# A minibinder against the sheet of a PLAT domain protein

A phenylalanine projects from a strand of the target, with a second one in the loop beside it and charged residues close by. This is the site addressed by an 80-residue minibinder, and the target is a PLAT domain-containing protein from Pseudochryseolinea flava. All structures and outcomes here come from comparing computer-predicted interfaces, and none is measured.

Target sequence: MSLTLLLSCDDDNNAEPKIEAKPAVAEIQFEIDNSDAESLDPQEVTFYLRIERLSKEDFTFTEAFDTTFTVDVKHAPLKTLVVKKIAIADVNKETLNFCGGIQWTDHKGFSSCAYWNDTAKQNVCRLYTKW

Starting binder: MYIEFSVVVREPDGSLMVNYVTVPEELEPTPEEAKKVFASFFGVDPENINLKVSRRKVPVFDSFSSEELREKLIEFLKNR

Structure prediction before any mutation:
């Protein structure tokens, strides 16, 4: 009896700490700044906003958010904020990548992507209608 | 319209790198062709590359490395 208990007890001292699942709710913001609208020529612009889940385990993507819309810069709001909250089951096993893009009718488009960062104050993609 | 490849590369150290590459759909790229070009560019075995294919109105222009990768793919597609 005593020898068996001693052998069992010794195993605890060699264990590495286990990494527990760390859930999160990621907040992603897309800020569209049309505050220069009065100085712009009339035109339509097309936005796309995208959030994808990326598995760190098998490096696959799944869609979390994907939208495309067109506005007339002269009649769109001066500021638009799109906020998405995305649940993450375990930040050790997955992250988010978010992208925003704008395509003008008379200019080459622009886009920007970033990874969600759980230590950042904000995770914001900013798009400007002034090019 | 564009065809977009969302590219995940598994590096030898196990880390993941994401790139986005768009090309005009008129070039008719296939995932197999794109994977070959990307594997050659990154110097990895194709099994370390995963792709997602999407159709987009707006191209992605978010880094210099993504632009070079796009140019390599377009060059391949035009010369095949």
């Amino acid at each position: 009896m005593s020898l068996t208990l001693l052998l069992s007890c010794d195993d605890d001292n060699n264990a590495e700490p286990k990494i527990e699942a760390k859930p999160a709710v990621a907040e992603i913001q897309f800020e569209i700044d049309n505050s220069d609208a009065e100085s712009l020529d009339p035109q339509e612009v097309t936005f796309y906003l995208r959030i994808e889940r990326l598995s760190k385990e098998d490096f696959t993507f799944t869609e979390a958010f994907d939208t495309t819309f067109t506005v007339d810069v002269k009649h769109a709001p001066l500021k638009t904020l799109v906020v998405k909250k995305i649940a993450i089951a375990d930040v050790n096993k997955e992250t988010l990548n978010f992208c925003g893009g704008i395509q003008w009718t008379d200019h080459k488009g622009f886009s920007s992507c970033a990874y969600w960062n759980d230590t950042a104050k904000q995770n914001v993609c900013r798009l400007y209608t002034k090019w | 319209m564009y065809i977009e490849f969302s590219v995940v590369v598994r590096e030898p150290d196990g880390s993941l790198m994401v790139n986005y590459v768009t090309v005009p759909e008129e070039l008719e790229p296939t995932p197999e062709e794109a994977k070959k070009v990307f594997a050659s560019f990154f110097g990895v075995d194709p099994e370390n590359i995963n792709l997602k294919v999407s159709r987009r109105k707006v191209p992605v222009f978010d880094s210099f490395s993504s632009e070079e990768l796009r140019e390599k793919l377009i060059e391949f597609l035009k010369n095949r």

That phenylalanine is target Phe61, and its neighbour is target Phe59. The binder lays three strands across this face, then runs a loop past target Tyr48. Each variant is built on the current lead, the best design so far, and compared with it. Swaps always refer to the binder.

## The binder's sheet and adjoining loop

Q: Does Arg10 to Lys, with Ser54 to Lys, affect binding?

A: It doesn't appear to: predicted binding is about the same, and the starting design stays. Lys10 rests on target Phe59 as the arginine does. On the third strand, Lys54 forms salt bridges with target Glu63 and Asp66, where serine has no lasting contact. The contacts don't explain why this brings no net gain.

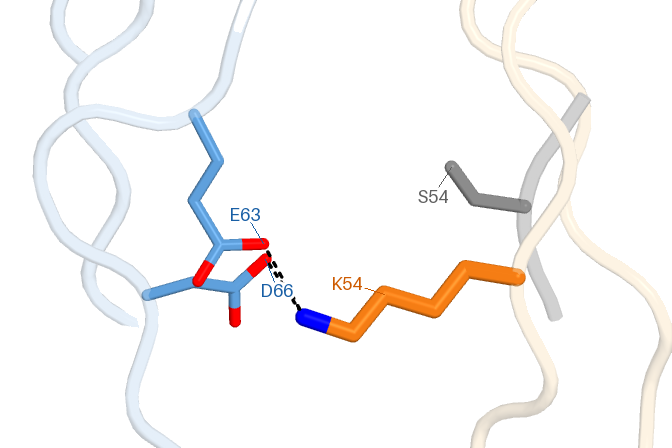
Ser54 to Lys beside target Glu63 and Asp66, with the old side chain gray, the new one orange and target residues blue. Only one of the repeated predictions is pictured each time, with dashes for its possible hydrogen bonds; the text goes by what most predictions agree on, which may be fewer bonds.

Q: With Asn50 to Glu, Val58 to Lys, Val60 to His and Asp62 to Leu, would the binder hold on more firmly?

A: No, less firmly by prediction, and it has no reliable placement. In the lead, Asn50 hydrogen-bonds to the backbone of target Phe59, both loop valines lie against target Tyr48, and Asp62 grazes target Ser111. Polar replacements may suit the tyrosine ring poorly, but no single swap can be blamed.

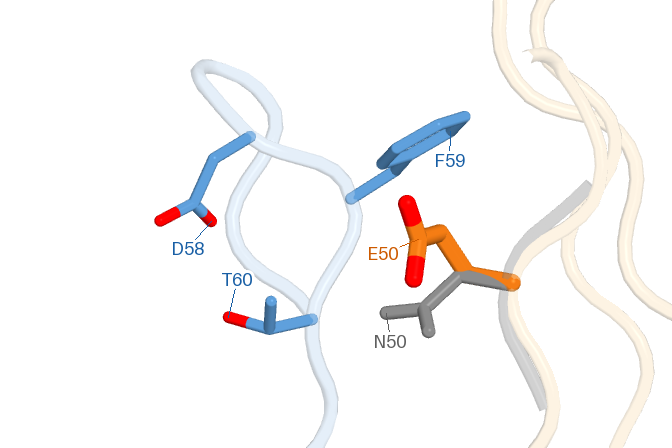
Asn50 to Glu, laid onto the earlier pose, near target Asp58, Phe59 and Thr60.

Q: Were the binder to carry Tyr20 to Trp and Asn48 to His, how would it fare?

A: Likely worse than the lead, with its predicted position uncertain. Tyr20, on the second strand, lies against target Arg50, Cys99 and Cys113 and hydrogen-bonds to target Glu52 and Asn97. Tryptophan is bulkier and lacks the hydroxyl, a plausible cause, though Asn48, which skims target Phe59, changes too.

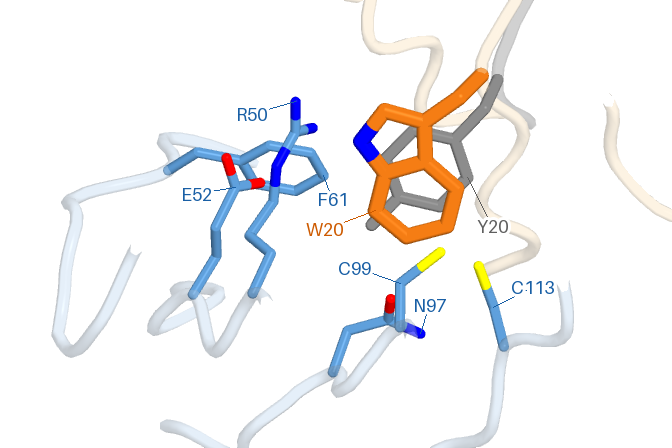
Tyr20 to Trp among target Arg50, Glu52, Asn97, Cys99 and Cys113.

Q: Do Ser6 to Thr and Ser63 to Thr make a difference?

A: They seem to: predicted binding improves, and this variant becomes the current lead. Thr6 keeps the first strand against target Phe61, while Thr63 in the loop newly reaches target Phe110. Binder Met17 gains a backbone hydrogen bond to target Tyr115, and Tyr20 loses its bond to target Asn97. Threonine's extra methyl group may fit better beside aromatic rings, at either position or both.

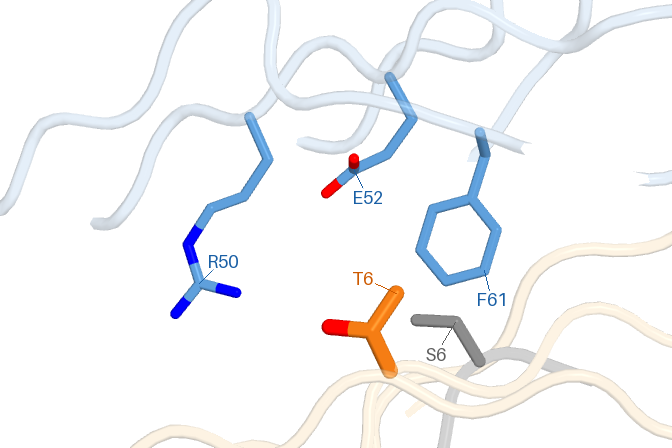
Ser6 to Thr near target Arg50, Glu52 and Phe61.

## Around the target's Arg50 and Glu52

Q: Would Arg56 to Phe and Val60 to Ile give a firmer hold?

A: No, the expected hold is far weaker, and no dependable pose emerges. Arg56 pairs with target Asp66, despite sitting near the positive target Arg50. Phenylalanine cannot make that salt bridge, and a larger residue at position 60 might also crowd target Tyr48.

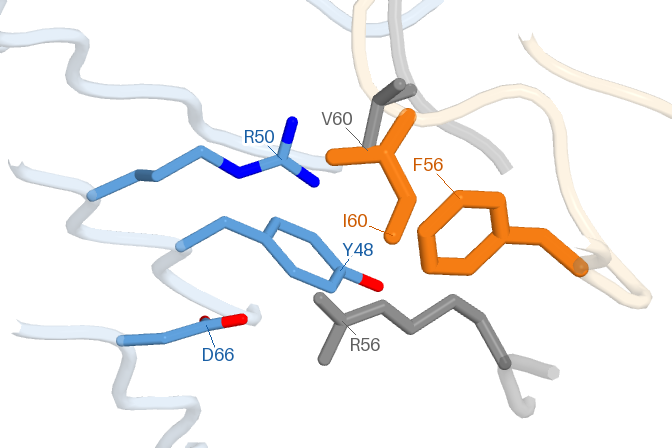
Val60 to Ile and Arg56 to Phe, with target Tyr48, Arg50 and Asp66.

Q: How would the binder fare with Tyr20 to Glu alone?

A: Likely far worse than the lead; the prediction cannot place it with confidence. The tyrosine covers target Arg50 and Cys99 and hydrogen-bonds to target Glu52. Glutamate might seem a partner for the arginine, but it removes the ring and would bring a negative charge toward Glu52. Together with the tryptophan variant, this suggests that both ring shape and hydroxyl matter.

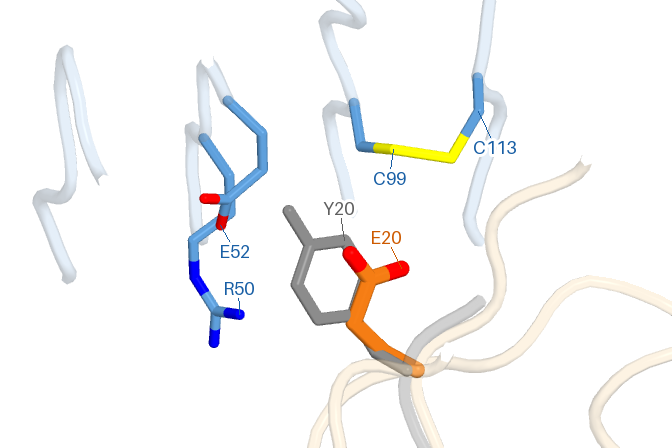
Tyr20 to Glu, laid onto the earlier pose, with target Arg50, Glu52, Cys99 and Cys113.

Q: Does Lys52 to His change how the binder binds?

A: It seems to: predicted binding weakens sharply, and the pose becomes uncertain. Lys52, on the third strand, lays its chain along target Phe61 and forms a salt bridge with target Glu52. Histidine is shorter, stiffer and mostly neutral, so it probably does neither job well.

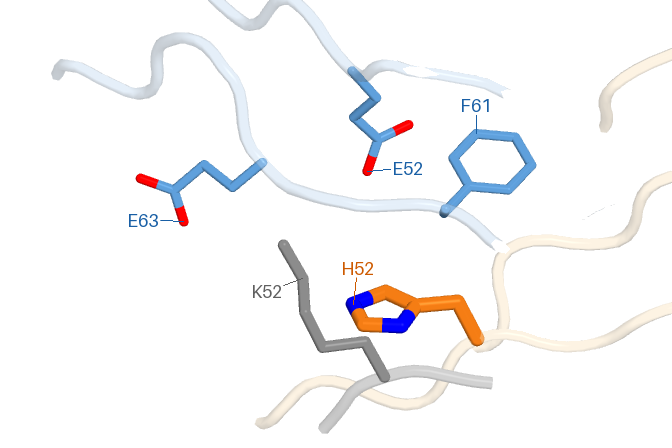
Lys52 to His near target Glu52, Phe61 and Glu63.

## Along the third strand and into the loop

Q: Given Asn50 to Met and Phe61 to Asn, would the binder grip more tightly?

A: No, a looser grip is predicted, without a trustworthy pose. Asn50 touches target Phe59 and Phe61, and methionine cannot reproduce its side-chain hydrogen bonding. The binder's own Phe61, in the loop, meets target Lys108 and Gly109 and makes backbone hydrogen bonds to target Tyr48 and Ser111. Losing its ring may unsettle that loop, though either swap could be responsible.

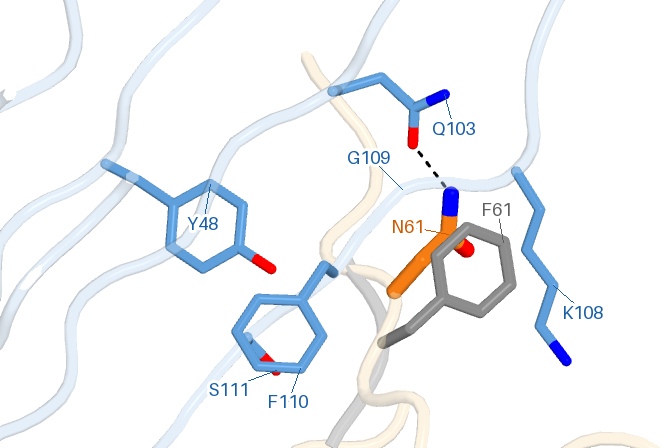
Binder Phe61 to Asn among target Tyr48, Gln103 and Lys108 through Ser111.

Q: Were the binder to carry only Ser54 to Lys, how would it compare?

A: Likely better, and it takes over as the current lead. Lysine again reaches target Glu63 and Asp66, so matching that acidic patch probably supplies the gain. Binder Lys52 trades its salt bridge for a hydrogen bond to the backbone of target Phe61, and Met17 loses its bond to target Tyr115. The earlier, neutral Lys54 variant also has Lys10 and lacks Thr6 and Thr63, so context may matter.

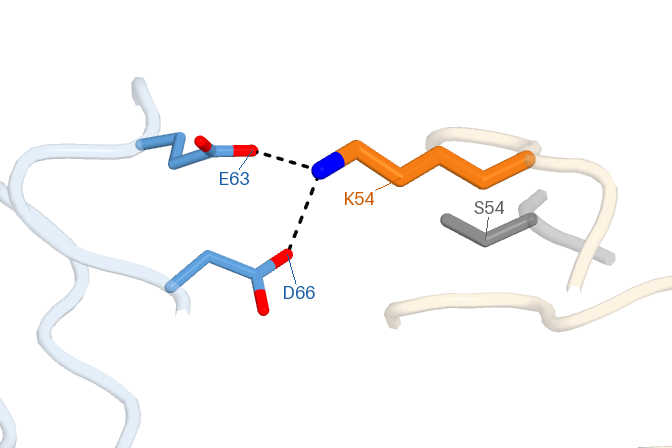
Ser54 to Lys with target Glu63 and Asp66.

Q: Is binding affected by Arg10 to Lys, Tyr20 to Arg, Lys54 to Ser and Ile74 to Glu?

A: Apparently so: predicted binding falls steeply, and the docking is unreliable. Serine gives up the bridges to target Glu63 and Asp66, and Arg20 would replace the ring with a positive charge beside target Arg50. Both are plausible causes, but the changes at Arg10, on target Phe59, and Ile74, in a helix off the interface, cannot be excluded.

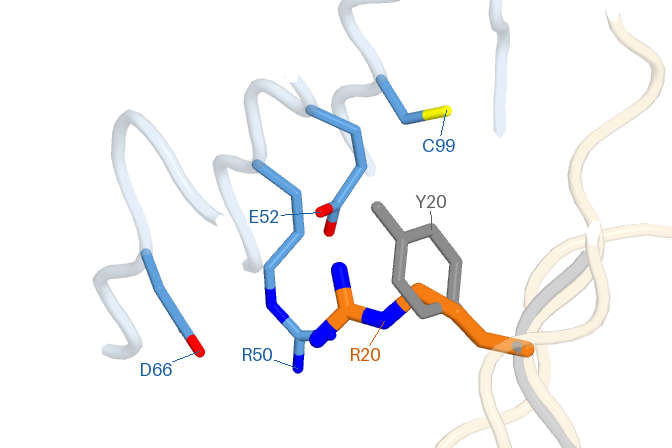
Tyr20 to Arg, laid onto the earlier pose, with target Arg50, Glu52, Asp66 and Cys99.

Q: Would Leu51 to Phe and Arg56 to Glu secure the binder more firmly?

A: No, far less firmly in the model. Position 51 only brushes target Phe61 either way. Glu56 forms a salt bridge with target Arg50, but the bridge to target Asp66 disappears and binder Lys54 ends up near that same arginine. The new charge pair may be a poor trade, or the bulkier Phe51 may disturb the binder's fold.

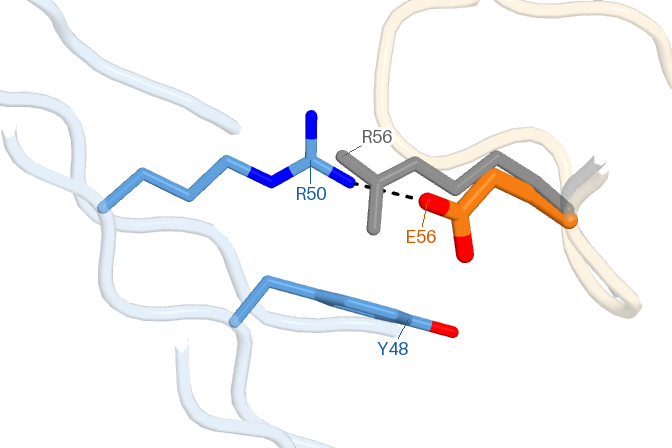
Arg56 to Glu near target Tyr48 and Arg50, with the old binder laid onto the new pose.

Q: How would Pro31 to Ala, Arg55 to Glu, Arg56 to Lys and Val58 to Ile fare together?

A: Likely better than the lead, and all four are carried forward. Lys56 preserves the bridge to target Asp66, still near target Arg50. Ile58 settles against target Thr68, where valine only skims target Thr46, and this closer fit may help. Positions 31 and 55 stay off the target, and the credit cannot be divided.

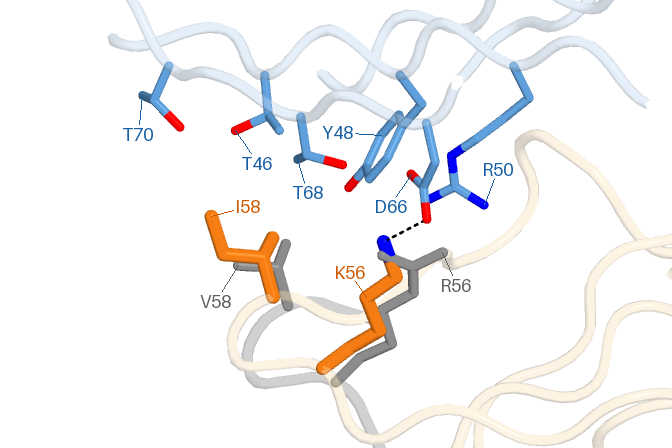
Arg56 to Lys and Val58 to Ile, with target Thr46, Arg50, Asp66 and Thr68.

## The margins of the interface

Q: Do Asn19 to Ala and Phe64 to Pro alter binding?

A: They seem to: predicted binding weakens, and the lead stands. Neither position, on the second strand or in the loop, has a persistent target contact before or after. Binder Ile58 leaves target Thr68 and Lys54 nears target Arg50, which suggests an indirect effect.

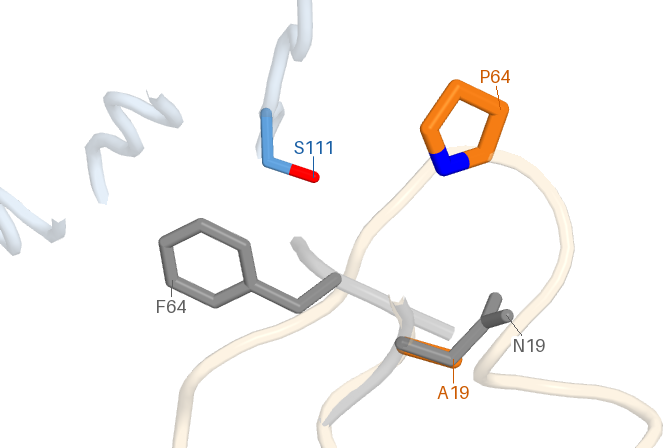
Phe64 to Pro and Asn19 to Ala, with target Ser111 and the old binder laid onto the new pose.

Q: With Thr22 to Ala and Phe64 to Pro, would the binder hold more firmly?

A: Yes, more firmly by prediction, making this the current lead. Ala22 stays clear of the target, and Pro64 just grazes target Gly109. Binder Phe61 gains contact with target Thr46, Tyr48 and Gly101, while Lys52 loses its hydrogen bond. Proline may help shape the loop, but it also appears in the preceding, weaker variant, so the accompanying swap evidently matters.

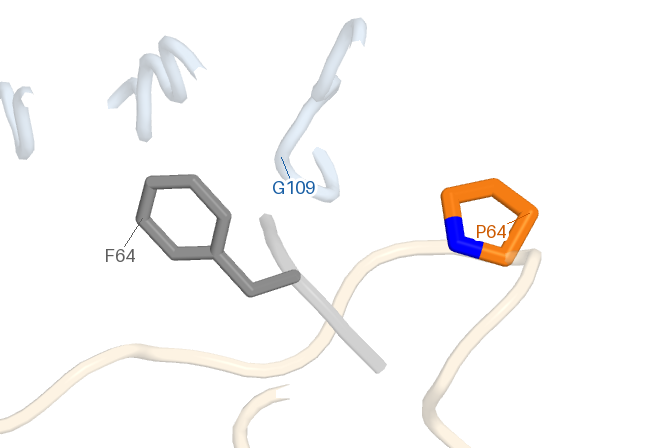
Phe64 to Pro beside target Gly109, with the old binder laid onto the new pose.

## Across the binding face

Q: Were the binder to carry Arg10 to Lys, Leu51 to Ala, Lys54 to Phe and Asp62 to Glu, how would it do?

A: Likely far worse than the lead, with no credible predicted pose. Phe54 cannot pair with target Glu63 and Asp66, a probable cost. Arg10 lies on target Phe59, while Leu51 and Asp62 make only glancing contacts; their swaps may contribute too.

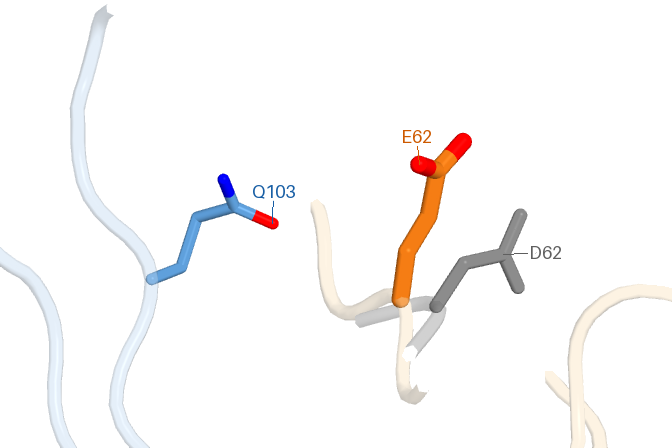
Asp62 to Glu, laid onto the earlier pose, near target Gln103.

Q: Do Leu16 to Phe and Ile49 to Leu influence binding?

A: They appear to: modelled binding weakens. Phe16 keeps leucine's contacts with target Leu54 and Phe59 and adds its ring against target Tyr115, while position 49 still only brushes Phe59. Binder Val8 replaces Val18 against target Leu54, so the ring may displace its neighbours, but the contacts don't clearly explain the loss.

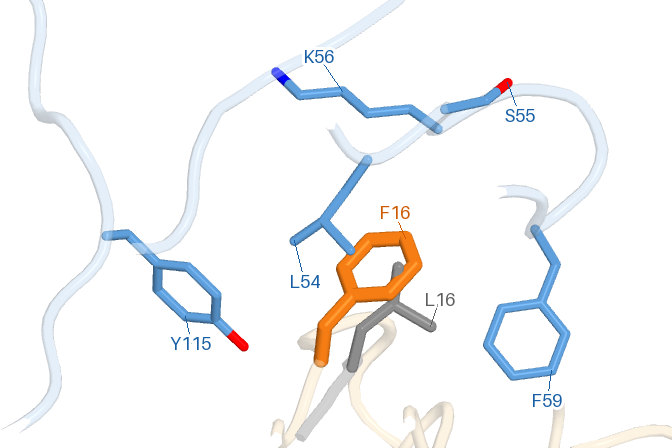
Leu16 to Phe among target Leu54, Phe59 and Tyr115.

Q: Would Glu4 to Asp, Val9 to Leu, Lys56 to Leu and Ile58 to Thr tighten the hold?

A: No, a far weaker hold is predicted, and the placement is doubtful. The shorter Asp4 may not reach target Arg50, Leu56 cannot pair with target Asp66, and Thr58 offers target Thr68 less nonpolar surface. Val9 scarcely meets the target. Any combination could account for the drop.

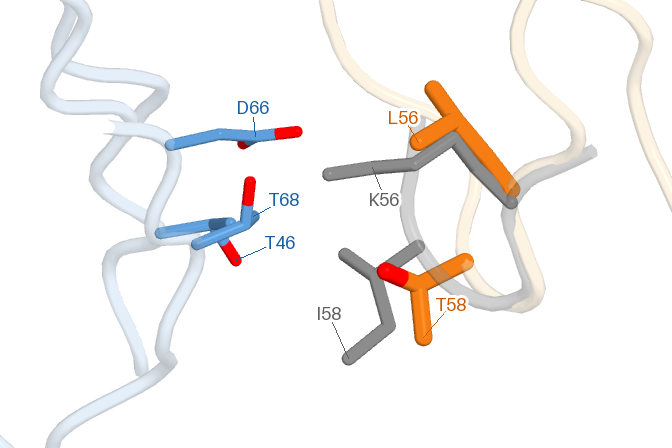
Ile58 to Thr and Lys56 to Leu, laid onto the earlier pose, with target Thr46, Asp66 and Thr68.

## The whole interface

The best design is the lead that gains Ala22 and Pro64, and it also carries Thr6, Ala31, Lys54, Glu55, Lys56, Ile58 and Thr63. Its interface is confidently modelled, and its predicted binding is far better than the starting design's.

Final binder: MYIEFTVVVREPDGSLMVNYVAVPEELEPTAEEAKKVFASFFGVDPENINLKVKEKKIPVFDTPSSEELREKLIEFLKNR

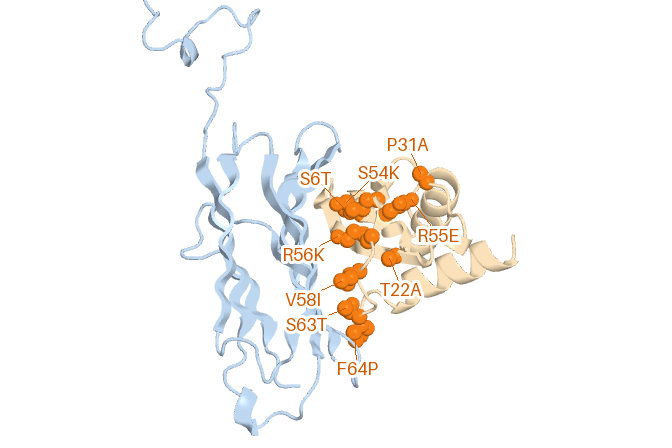
The final complex, with the target pale blue, the binder pale orange and side chains that differ from the start as orange spheres.

Q: What does this target want from a binder?

A: The predictions favor Tyr20 over target Arg50, Glu52 and Cys99, a long lysine at 52 along target Phe61, and Lys54 facing target Glu63 and Asp66. These positions have the clearest support, from single swaps. Mixed variants also point to a positive residue at 56 for target Asp66, and the leads all keep Glu4 for target Arg50.

Around the target's two phenylalanines, the favored design uses modest side chains, Thr6, Val8, Leu16 and Asn50, along with Arg10. Its loop sets nonpolar Ile58, Val60 and Phe61 against the target's Thr68, Tyr48 and Gly101 region, with Thr63 by target Phe110. The predictions argue against replacing Tyr20 or Lys52, removing the positive charges at 54 and 56, or making those nonpolar loop residues polar, although several of these changes are seen only in combination.